The starting design was an antibody Fv of 241 residues, modelled against a blue (type 1) copper domain-containing protein from Bacteroidota. No experiments were involved: structures and binding outcomes alike were computed.

Target: MKKIILLTVLLFLSCSSDSSDDGYGQYDNGDSYNNSSDSGYPVSVSPNGMSDYMLSGKDRNGNISGNDPQIEFKVGDKISFTVSSSGHPFYLKTKASVGTADIIMGISNNGTSSGKISWTPTQAGTFYYQCSLHADMSGMIVITD

Starting design: VH: QVQLVQSGAEVKKPGSSVKVSCKASGGFFFTSAISWVRQAPGQGLEWMGWIRPTHGKTNYAQKFQGRVIITADESSNTAYMELNSLKSEDTAVYYCAKKKKGQSPDPNAPSSGGLDIWGQGTMVTVSS VL: DIVLTQTPLSLPVSLGDQASISCRSSQSLLDSEGITYLHWYLQKPGQSPKLLIYKVSNRASGVPDRFSGSGSGTDFTLKISRVEAEDLGVYFCSQGNVETPWTFGAGTKLELK

This is the structural model for those sequences.
Amino acid sequence: MKKIILLTVLLFLSCSSDSSDDGYGQYDNGDSYNNSSDSGYPVSVSPNGMSDYMLSGKDRNGNISGNDPQIEFKVGDKISFTVSSSGHPFYLKTKASVGTADIIMGISNNGTSSGKISWTPTQAGTFYYQCSLHADMSGMIVITD
Amino acid sequence: QVQLVQSGAEVKKPGSSVKVSCKASGGFFFTSAISWVRQAPGQGLEWMGWIRPTHGKTNYAQKFQGRVIITADESSNTAYMELNSLKSEDTAVYYCAKKKKGQSPDPNAPSSGGLDIWGQGTMVTVSS
Amino acid sequence: DIVLTQTPLSLPVSLGDQASISCRSSQSLLDSEGITYLHWYLQKPGQSPKLLIYKVSNRASGVPDRFSGSGSGTDFTLKISRVEAEDLGVYFCSQGNVETPWTFGAGTKLELK
């Protein structure tokens, strides 16, 4: 076993404790994103073998964590995926199937295995994150109006 | 929490077909494979095949290739297993099973990779 | 298909005994990412199988620490350090991931002497 990516992702969560101002990407469930610049929804992505993506971060229902969780946002939400999943290209897609068909268009770095994907959905619907190589590495993204 | 609820017991004649249903309750969508496993009376577990419901891909055990059809209906959260040309040796309890997905209370605990969730089983009796 | 051979097929015990069940695979179960998808299930009478041990040595949620799994390659073992009445039933090893066909061992019945 040579992939111990999970521990690295967890270290970055502790660095976001700044409470002062919009200069930092503060992630908060309170008044700060009603009154100040919205820092968005950070989501960390790592692999669990060929079985799952492990996600952590925040969506409209609160904290997310675990294997291939369903994640939920609204049209206009700014979502940032930080992907550390070498060997497992992470695609945002309209269908949960392997390969590179049905990708959501207009998203830079869509399909990266290492790096950041930024997405601001423009349509409500059901979408998916999906590895292009491993069918079971997939989960639902629900976008509401 | 997710449960798999299967259709009721069936008695069939040799040469006929059976179709067993497996419904997921709790609002969970099928982004992982649904497996079918059977167990003849007093015997072990025998994997029959799986389906990935979101794109309909199937994989069948060689023994059942040509006799089994596994399907899924995402709108009803239901998978189906149809076994054709029934013989007396097909008398068994038929299970659906899947791996668990979703929130983990321990973010460092990996997915099992195994069949975490099992239906209650459906007895199919093939007799003349 | 990968064949899993369990021994013994029947294991009579007294409560409090140690128990050991073997599962041998016809080929190595180590995958290209260094993961071994060898699992153990317990089926109690009249019940569906329940996942007990996954990926060789990891206990599923709620499984007591008297259960342990070990092995590599083609040879795997399930051990129960002190058998309790709730442990009686049939134990199955299995192999499979989402990319390959699944197979099960024939089962080992753990029963009272």

Residues are numbered sequentially along each chain, and binder residues are marked VH or VL. CDR-H3 formed the centre of the interface. VH Lys99 and Lys101 reached into an acidic patch made by target Asp52, Asp68 and Asp136, while VH Gly102 to Ser104 ran beside target Asn63 to Asn67. Around this centre, CDR-H1 rested on target Tyr128, CDR-H2 met target Ala96, Ser97 and Ala135, and VL touched target Ser51 and Asp136. Each variant was built on the running best, initially the starting design.

The first variant was VH R52Y+P110L+S111G. Arg52 had packed against target Ala135, Pro110 had grazed target Asn48 and Asn67, and Ser111 had hydrogen-bonded to target Asp52 while resting on Asn67. With these swaps in place, the binder was predicted to outperform the starting design, and it became the running best. The pose shifted, and VH Tyr52 lay across target Ala135 and Asp136, while VH Leu110 and Gly111 made little contact. VH Lys101 gained a salt bridge to target Asp136, although VL Tyr37 lost its hydrogen bond to target Ser51. The broad aromatic ring and the room left by glycine may have let the loops settle better, but their contributions could not be separated.

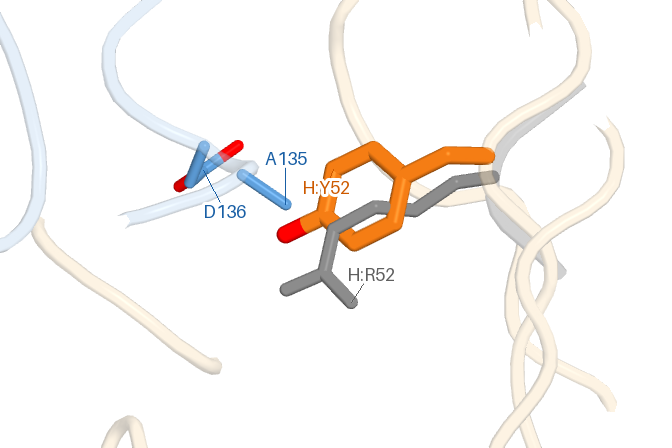
VH R52Y beside target Ala135 and Asp136, with the old side chain gray, the new one orange and target residues blue. These views use one predicted model apiece and draw its polar contacts as dashes; the text counts only contacts that most of the models share.

Next came VH T54V+K99H+N108G. Thr54 had touched target Ala96 and bonded to its backbone, Lys99 had formed salt bridges with target Asp52 and Asp136, and Asn108 had no lasting contact. In the prediction, the combination appeared highly detrimental to binding and was discarded. No reliable pose emerged. Histidine is shorter than lysine and mostly uncharged at neutral pH, so loss of the salt bridges was a plausible cause.

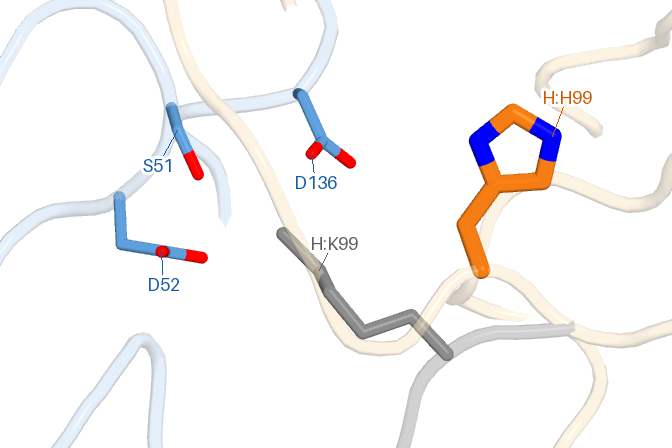
VH K99H near target Ser51, Asp52 and Asp136, with the variant laid onto the earlier design's pose.

VH T54V+K100Y+N108G repeated the swaps at Thr54 and Asn108, this time with a change at Lys100, which had only brushed target Asn67. In this variant, predicted recognition of the target was improved over the running best, and all three swaps were kept. VH Val54 gave up the hydrogen bond but packed against target Ala96 and Tyr128, a surface suited to a small nonpolar side chain. VH Tyr100 and Gly108 had no steady partners, yet VH Leu110 now reached target Met54 and the backbone of VH Gly111 bonded to target Asn67, suggesting an effect on loop shape. The comparison also pointed to K99H as the likely liability in the preceding variant.

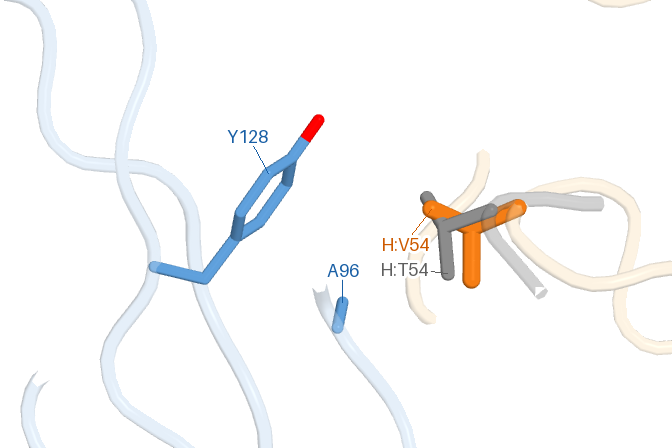
VH T54V beside target Ala96 and Tyr128.

The following variant combined VH Q103Y+G111S with VL N97T. VH Gln103 had bonded to the backbone of target Ser65, the backbone of VH Gly111 had bonded to target Asn48 and Asn67, and VL Asn97 had leaned on target Met50. Judged against the running best, its modelled hold on the target was looser, and it was dropped. VH Tyr103 packed against target Ile64, Ser65 and Pro69 and bonded to the backbone of Gln70. VH Ser111 regained its bond to target Asp52, and VL Thr97 stayed on target Met50. The new contacts may not have repaid the hydrogen bonds they replaced; a busier interface need not be a better one.

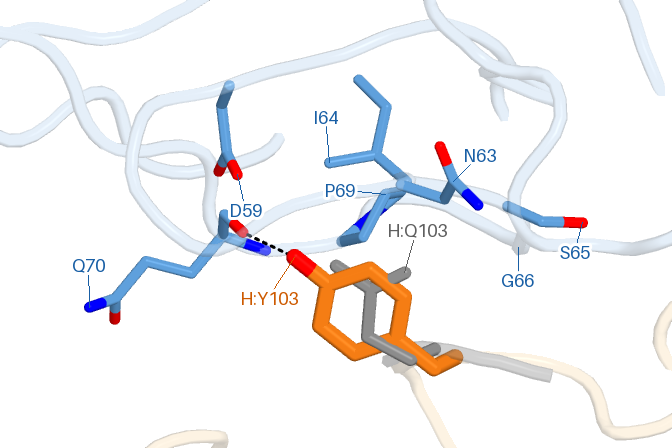
VH Q103Y with nearby target residues, including Ile64, Ser65, Pro69 and Gln70.

VH K101N+P107Y altered CDR-H3 alone. Lys101 had formed a salt bridge with target Asp68 and bonded to the backbones of target Asp136 and Ser138, whereas Pro107 had scarcely met target Ser65. Once these swaps were made, the computed interaction was severely undermined, and neither was kept. The binder could not be placed with confidence. Asparagine lacks both the charge and the reach of lysine, which probably mattered, although removing the proline could also have loosened the loop.

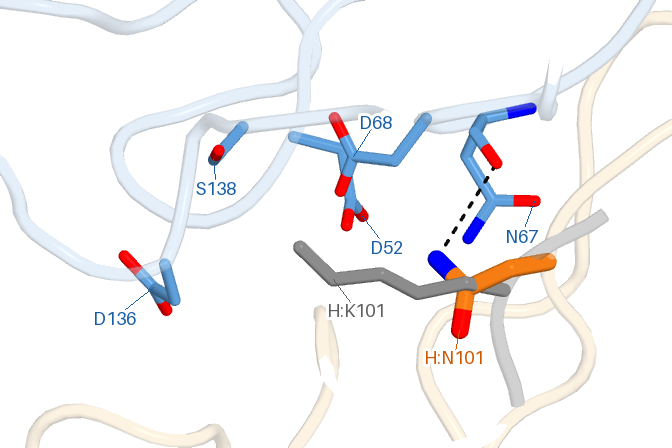
VH K101N with target Asp52, Asn67, Asp68, Asp136 and Ser138.

In VH Y52H+G102E+P107L, the replaced residues were Tyr52, which had covered target Ala135 and Asp136, Gly102, which had paired backbone to backbone with target Asn67, and the lightly engaged Pro107. With these swaps in place, the binder was predicted to underperform the running best by a wide margin, and it was set aside. Without a dependable pose, the cause remained uncertain. Glutamate may have crowded the backbone pairing, and it would have brought negative charge close to an already acidic surface.

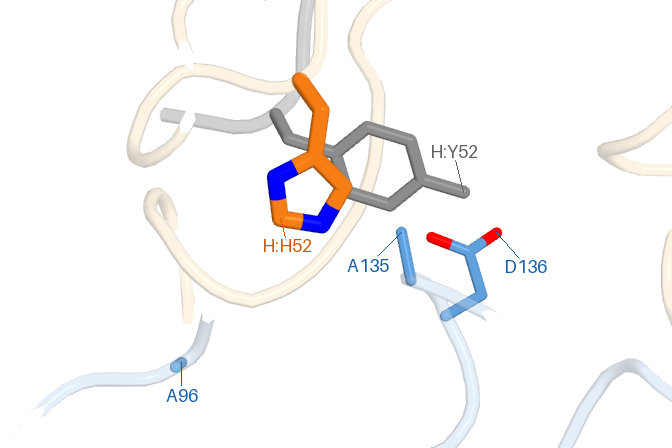
VH Y52H with target Ala96, Ala135 and Asp136.

The single swap VH F28V shortened a CDR-H1 side chain that had rested on target Gln70 and Met140. It appeared beneficial to predicted binding and was carried forward. VH Val28 only skimmed target Asp68 and Gln70, but VH Phe30 gained packing against target Tyr128. The gain belonged to this swap, perhaps because removing a bulky ring let the neighbouring part of the loop sit differently.

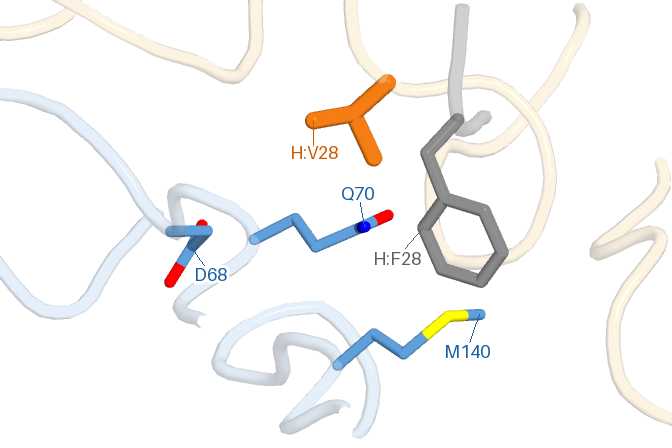
VH F28V with target Asp68, Gln70 and Met140.

VH G102P+S104G+L110Q returned to CDR-H3. Gly102 and Ser104 had made main-chain hydrogen bonds with target Asn67 and Ser65, respectively, and Leu110 had lain against target Met54. In this variant, computed recognition was far poorer than in the running best, so it was rejected. VH Pro102 merely packed against target Asn67, VH Gly104 and Gln110 made only glancing contacts, and VH Gln103 lost its bond to target Ser65. Proline has no amide hydrogen to donate and restricts the backbone, while glycine makes it more mobile. Either could have disturbed the pairing along the target strand.

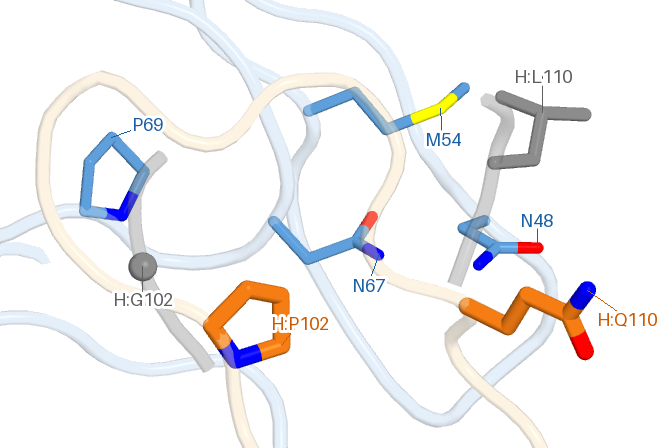
VH G102P+L110Q with target Asn48, Met54, Asn67 and Pro69.

VH F30H+G102I+L110Y changed Gly102 and Leu110 again, together with Phe30, which had contacted target Tyr128 and Met140. Judged against the running best, the variant's predicted hold was much looser, and it was not retained. No trustworthy pose was obtained. Glutamate, proline and isoleucine at VH position 102 had now all accompanied large losses. Their differing chemistry suggested a need for the small size or backbone freedom of glycine, though none had been tested alone.

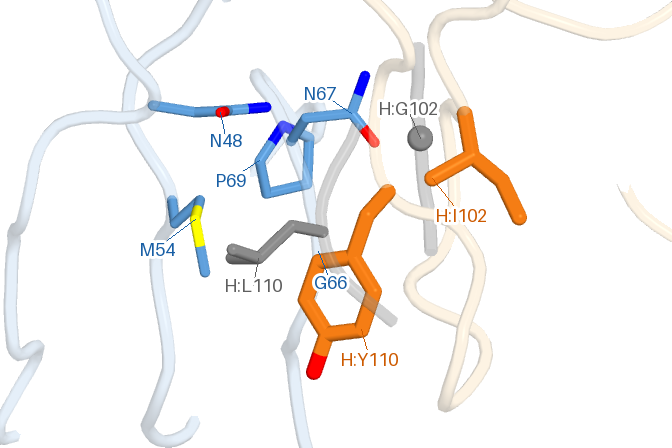
VH G102I+L110Y with target Asn48, Met54, Gly66, Asn67 and Pro69.

The next variant was VH T31S+A109L+G111R. Thr31 had packed against target Tyr128 and Gly139, Ala109 had just reached target Met54, and Gly111 had bonded through its backbone to target Asn48 and Asn67. Once the swaps were made, the modelled interaction was greatly weakened, and the running best stood. VH Ser31 only brushed target Ser138, VH Leu109 found no stable partner, and VH Arg111 lay on target Met54 without the former backbone bonds. VH Ser104 also lost its pairing with target Ser65. As with the earlier serine, a side chain at position 111 may have displaced the loop, and the missing methyl group of threonine may have added to the cost.

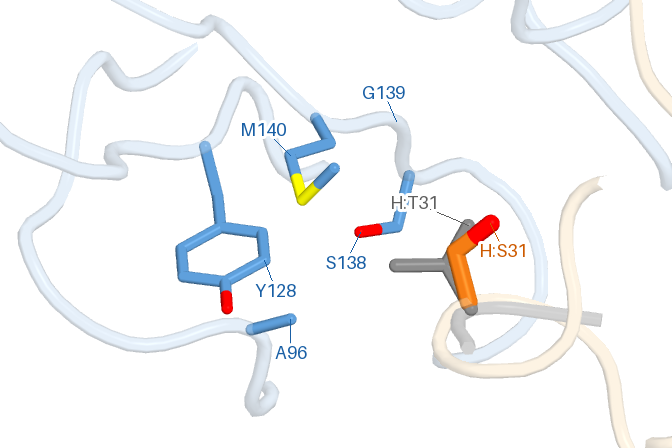
VH T31S with target Ala96, Tyr128, Ser138, Gly139 and Met140.

VH K99L replaced only the lysine that had bridged target Asp52 and Asp136 and bonded to the backbone of target Ser51. The swap appeared strongly detrimental to computed binding and was discarded. It left no well-defined pose. Leucine offers hydrocarbon bulk but neither charge nor a side-chain hydrogen-bond donor. Together with the histidine variant, this suggested that the acidic site needed a positive group on a long side chain.

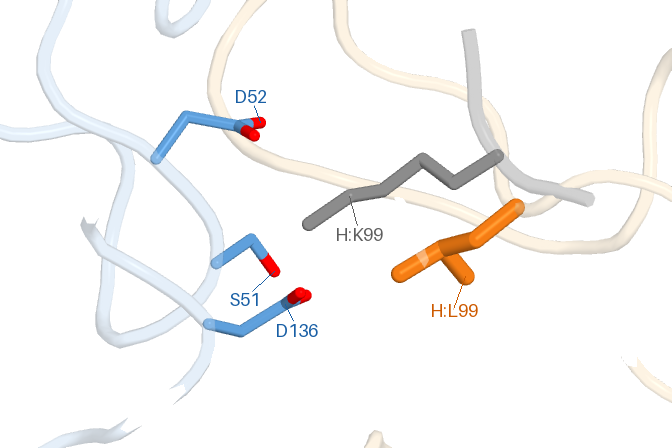
VH K99L near target Ser51, Asp52 and Asp136, with the variant superimposed on the earlier design's pose.

VH L110P restored the original proline where leucine had packed against target Met54. With L110P in place, the binder was predicted to roughly match the running best, so leucine stayed. VH Pro110 lightly touched target Asn48, Met54 and Asn67. The leucine packing therefore seemed to be worth little in this background, hinting that the first variant had owed more to its other swaps.

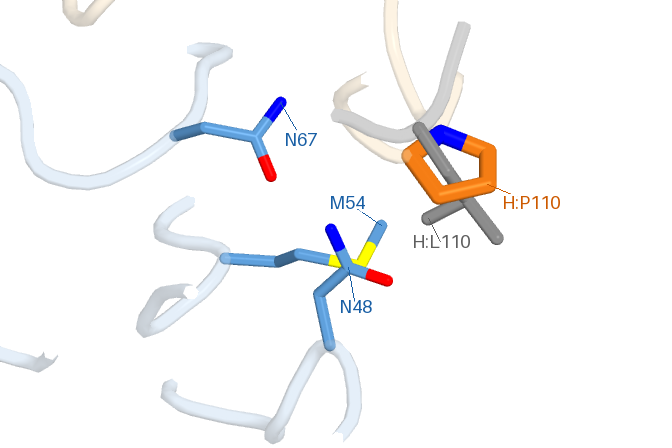
VH L110P with target Asn48, Met54 and Asn67.

VH F30Q+G113S replaced Phe30, which had sat against target Tyr128 and Met140, and Gly113, which had hardly reached target Ser51. In this variant, predicted recognition was improved, and it became the running best. VH Gln30 kept the packing on target Met140, VH Ser113 hydrogen-bonded to target Ser51, and VL Glu99 gained contact with target Ala135. A small hydroxyl group beside a polar partner was a plausible source of the gain, but the swaps were not tested separately.

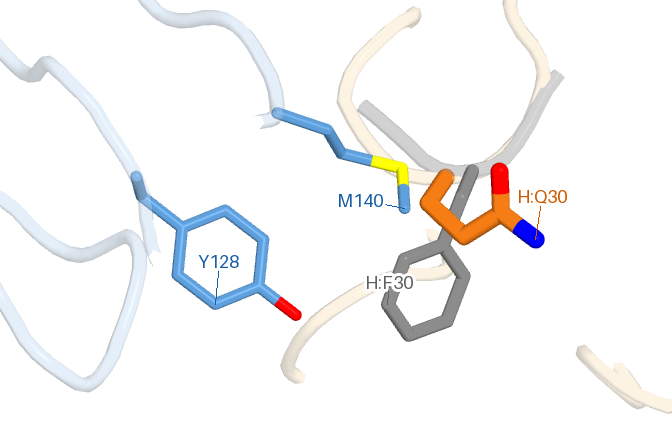
VH F30Q with target Tyr128 and Met140.

VL D31N+N97G+V98R changed CDR-L1 and CDR-L3. Asp31 and Asn97 had been in faint contact with target Met50, and Val98 had rested against target Asp136. Judged against the running best, the variant's expected hold was far looser, and it was abandoned. VL Asn31 still grazed target Met50, but VL Gly97 and Arg98 made no steady contact. The pose shifted, breaking the salt bridge from VH Lys101 to target Asp136, the pairing of VH Ser104 with target Ser65, and the bond from VL Tyr37 to the backbone of target Met50. Adding a positive charge near an aspartate had not produced a new salt bridge, and the original VL loops probably helped to position VH.

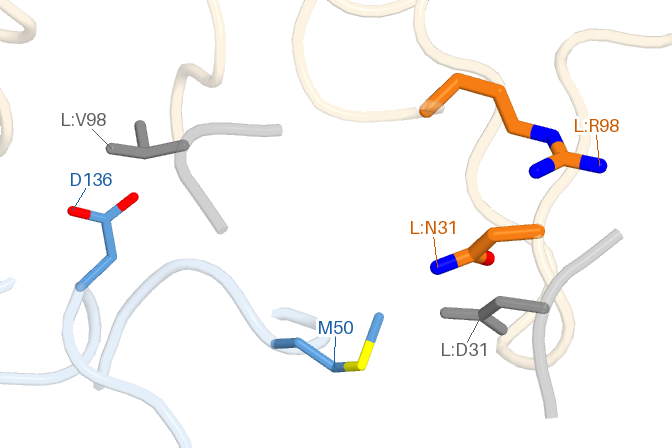
VL D31N+V98R with target Met50 and Asp136.

VH V28F put phenylalanine back where valine had skimmed target Asp68 and Gln70. Once this swap was made, the predicted interaction was preserved about as in the running best, and valine was retained. VH Phe28 made no lasting contact. The backbone of VH Ala109 gained a bond to target Asn67, while VH Lys101 lost its salt bridge to target Asp136 and VL Glu99 lost contacts with target Ala135 and Asp136. The contacts did not explain the tie. The earlier advantage of valine may have depended on its surroundings, which had then included VH Phe30.

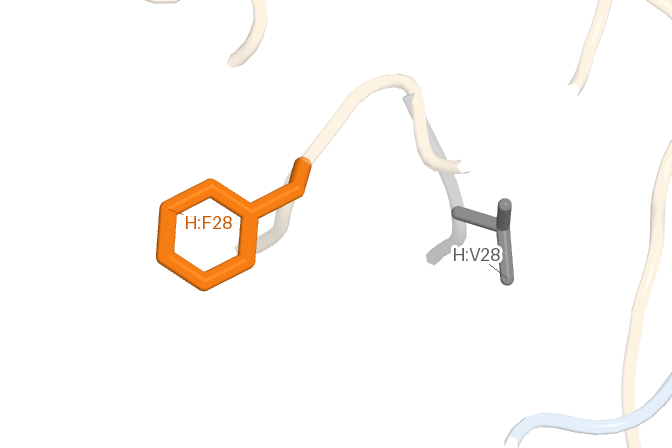
VH V28F, with the old binder laid onto the new pose and no target residue close enough to be drawn.

The best design overall carried VH F28V+F30Q+R52Y+T54V+K100Y+N108G+P110L+S111G+G113S, with VL unchanged. It was predicted to bind far better than the starting design, and its interface was modelled with confidence.

Final design: VH: QVQLVQSGAEVKKPGSSVKVSCKASGGVFQTSAISWVRQAPGQGLEWMGWIYPVHGKTNYAQKFQGRVIITADESSNTAYMELNSLKSEDTAVYYCAKKYKGQSPDPGALGSSGLDIWGQGTMVTVSS VL: DIVLTQTPLSLPVSLGDQASISCRSSQSLLDSEGITYLHWYLQKPGQSPKLLIYKVSNRASGVPDRFSGSGSGTDFTLKISRVEAEDLGVYFCSQGNVETPWTFGAGTKLELK

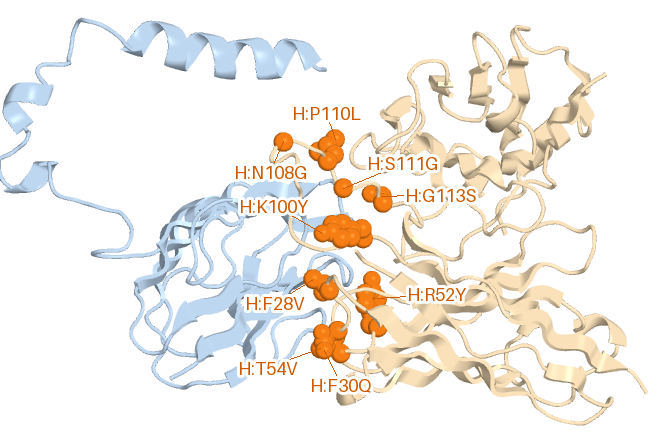
The whole final complex, with the target pale blue, the binder pale orange and the side chains that differ from the start shown as orange spheres.

Above all, the predictions favored long, positively charged side chains at VH positions 99 and 101, facing target Asp52, Asp68 and Asp136. The evidence was most direct for Lys99. They also favored an intact backbone pairing between VH Gly102 to Ser104 and target Ser65 to Asn67, with glycine at VH position 111 lying close to target Asn48 and Asn67, although these preferences were inferred from combined swaps.

Around that centre, the favored designs placed an aromatic ring at VH position 52 over target Ala135 and Asp136, compact branched side chains at VH positions 31 and 54 against target Tyr128, and a small hydroxyl group at VH position 113 beside target Ser51. VH positions 28 and 110 were more tolerant, at least of their original residues. The predictions argued against neutralizing the central lysines, adding side chains at VH positions 102 and 111, or remodelling the VL surface beside target Met50 and Asp136.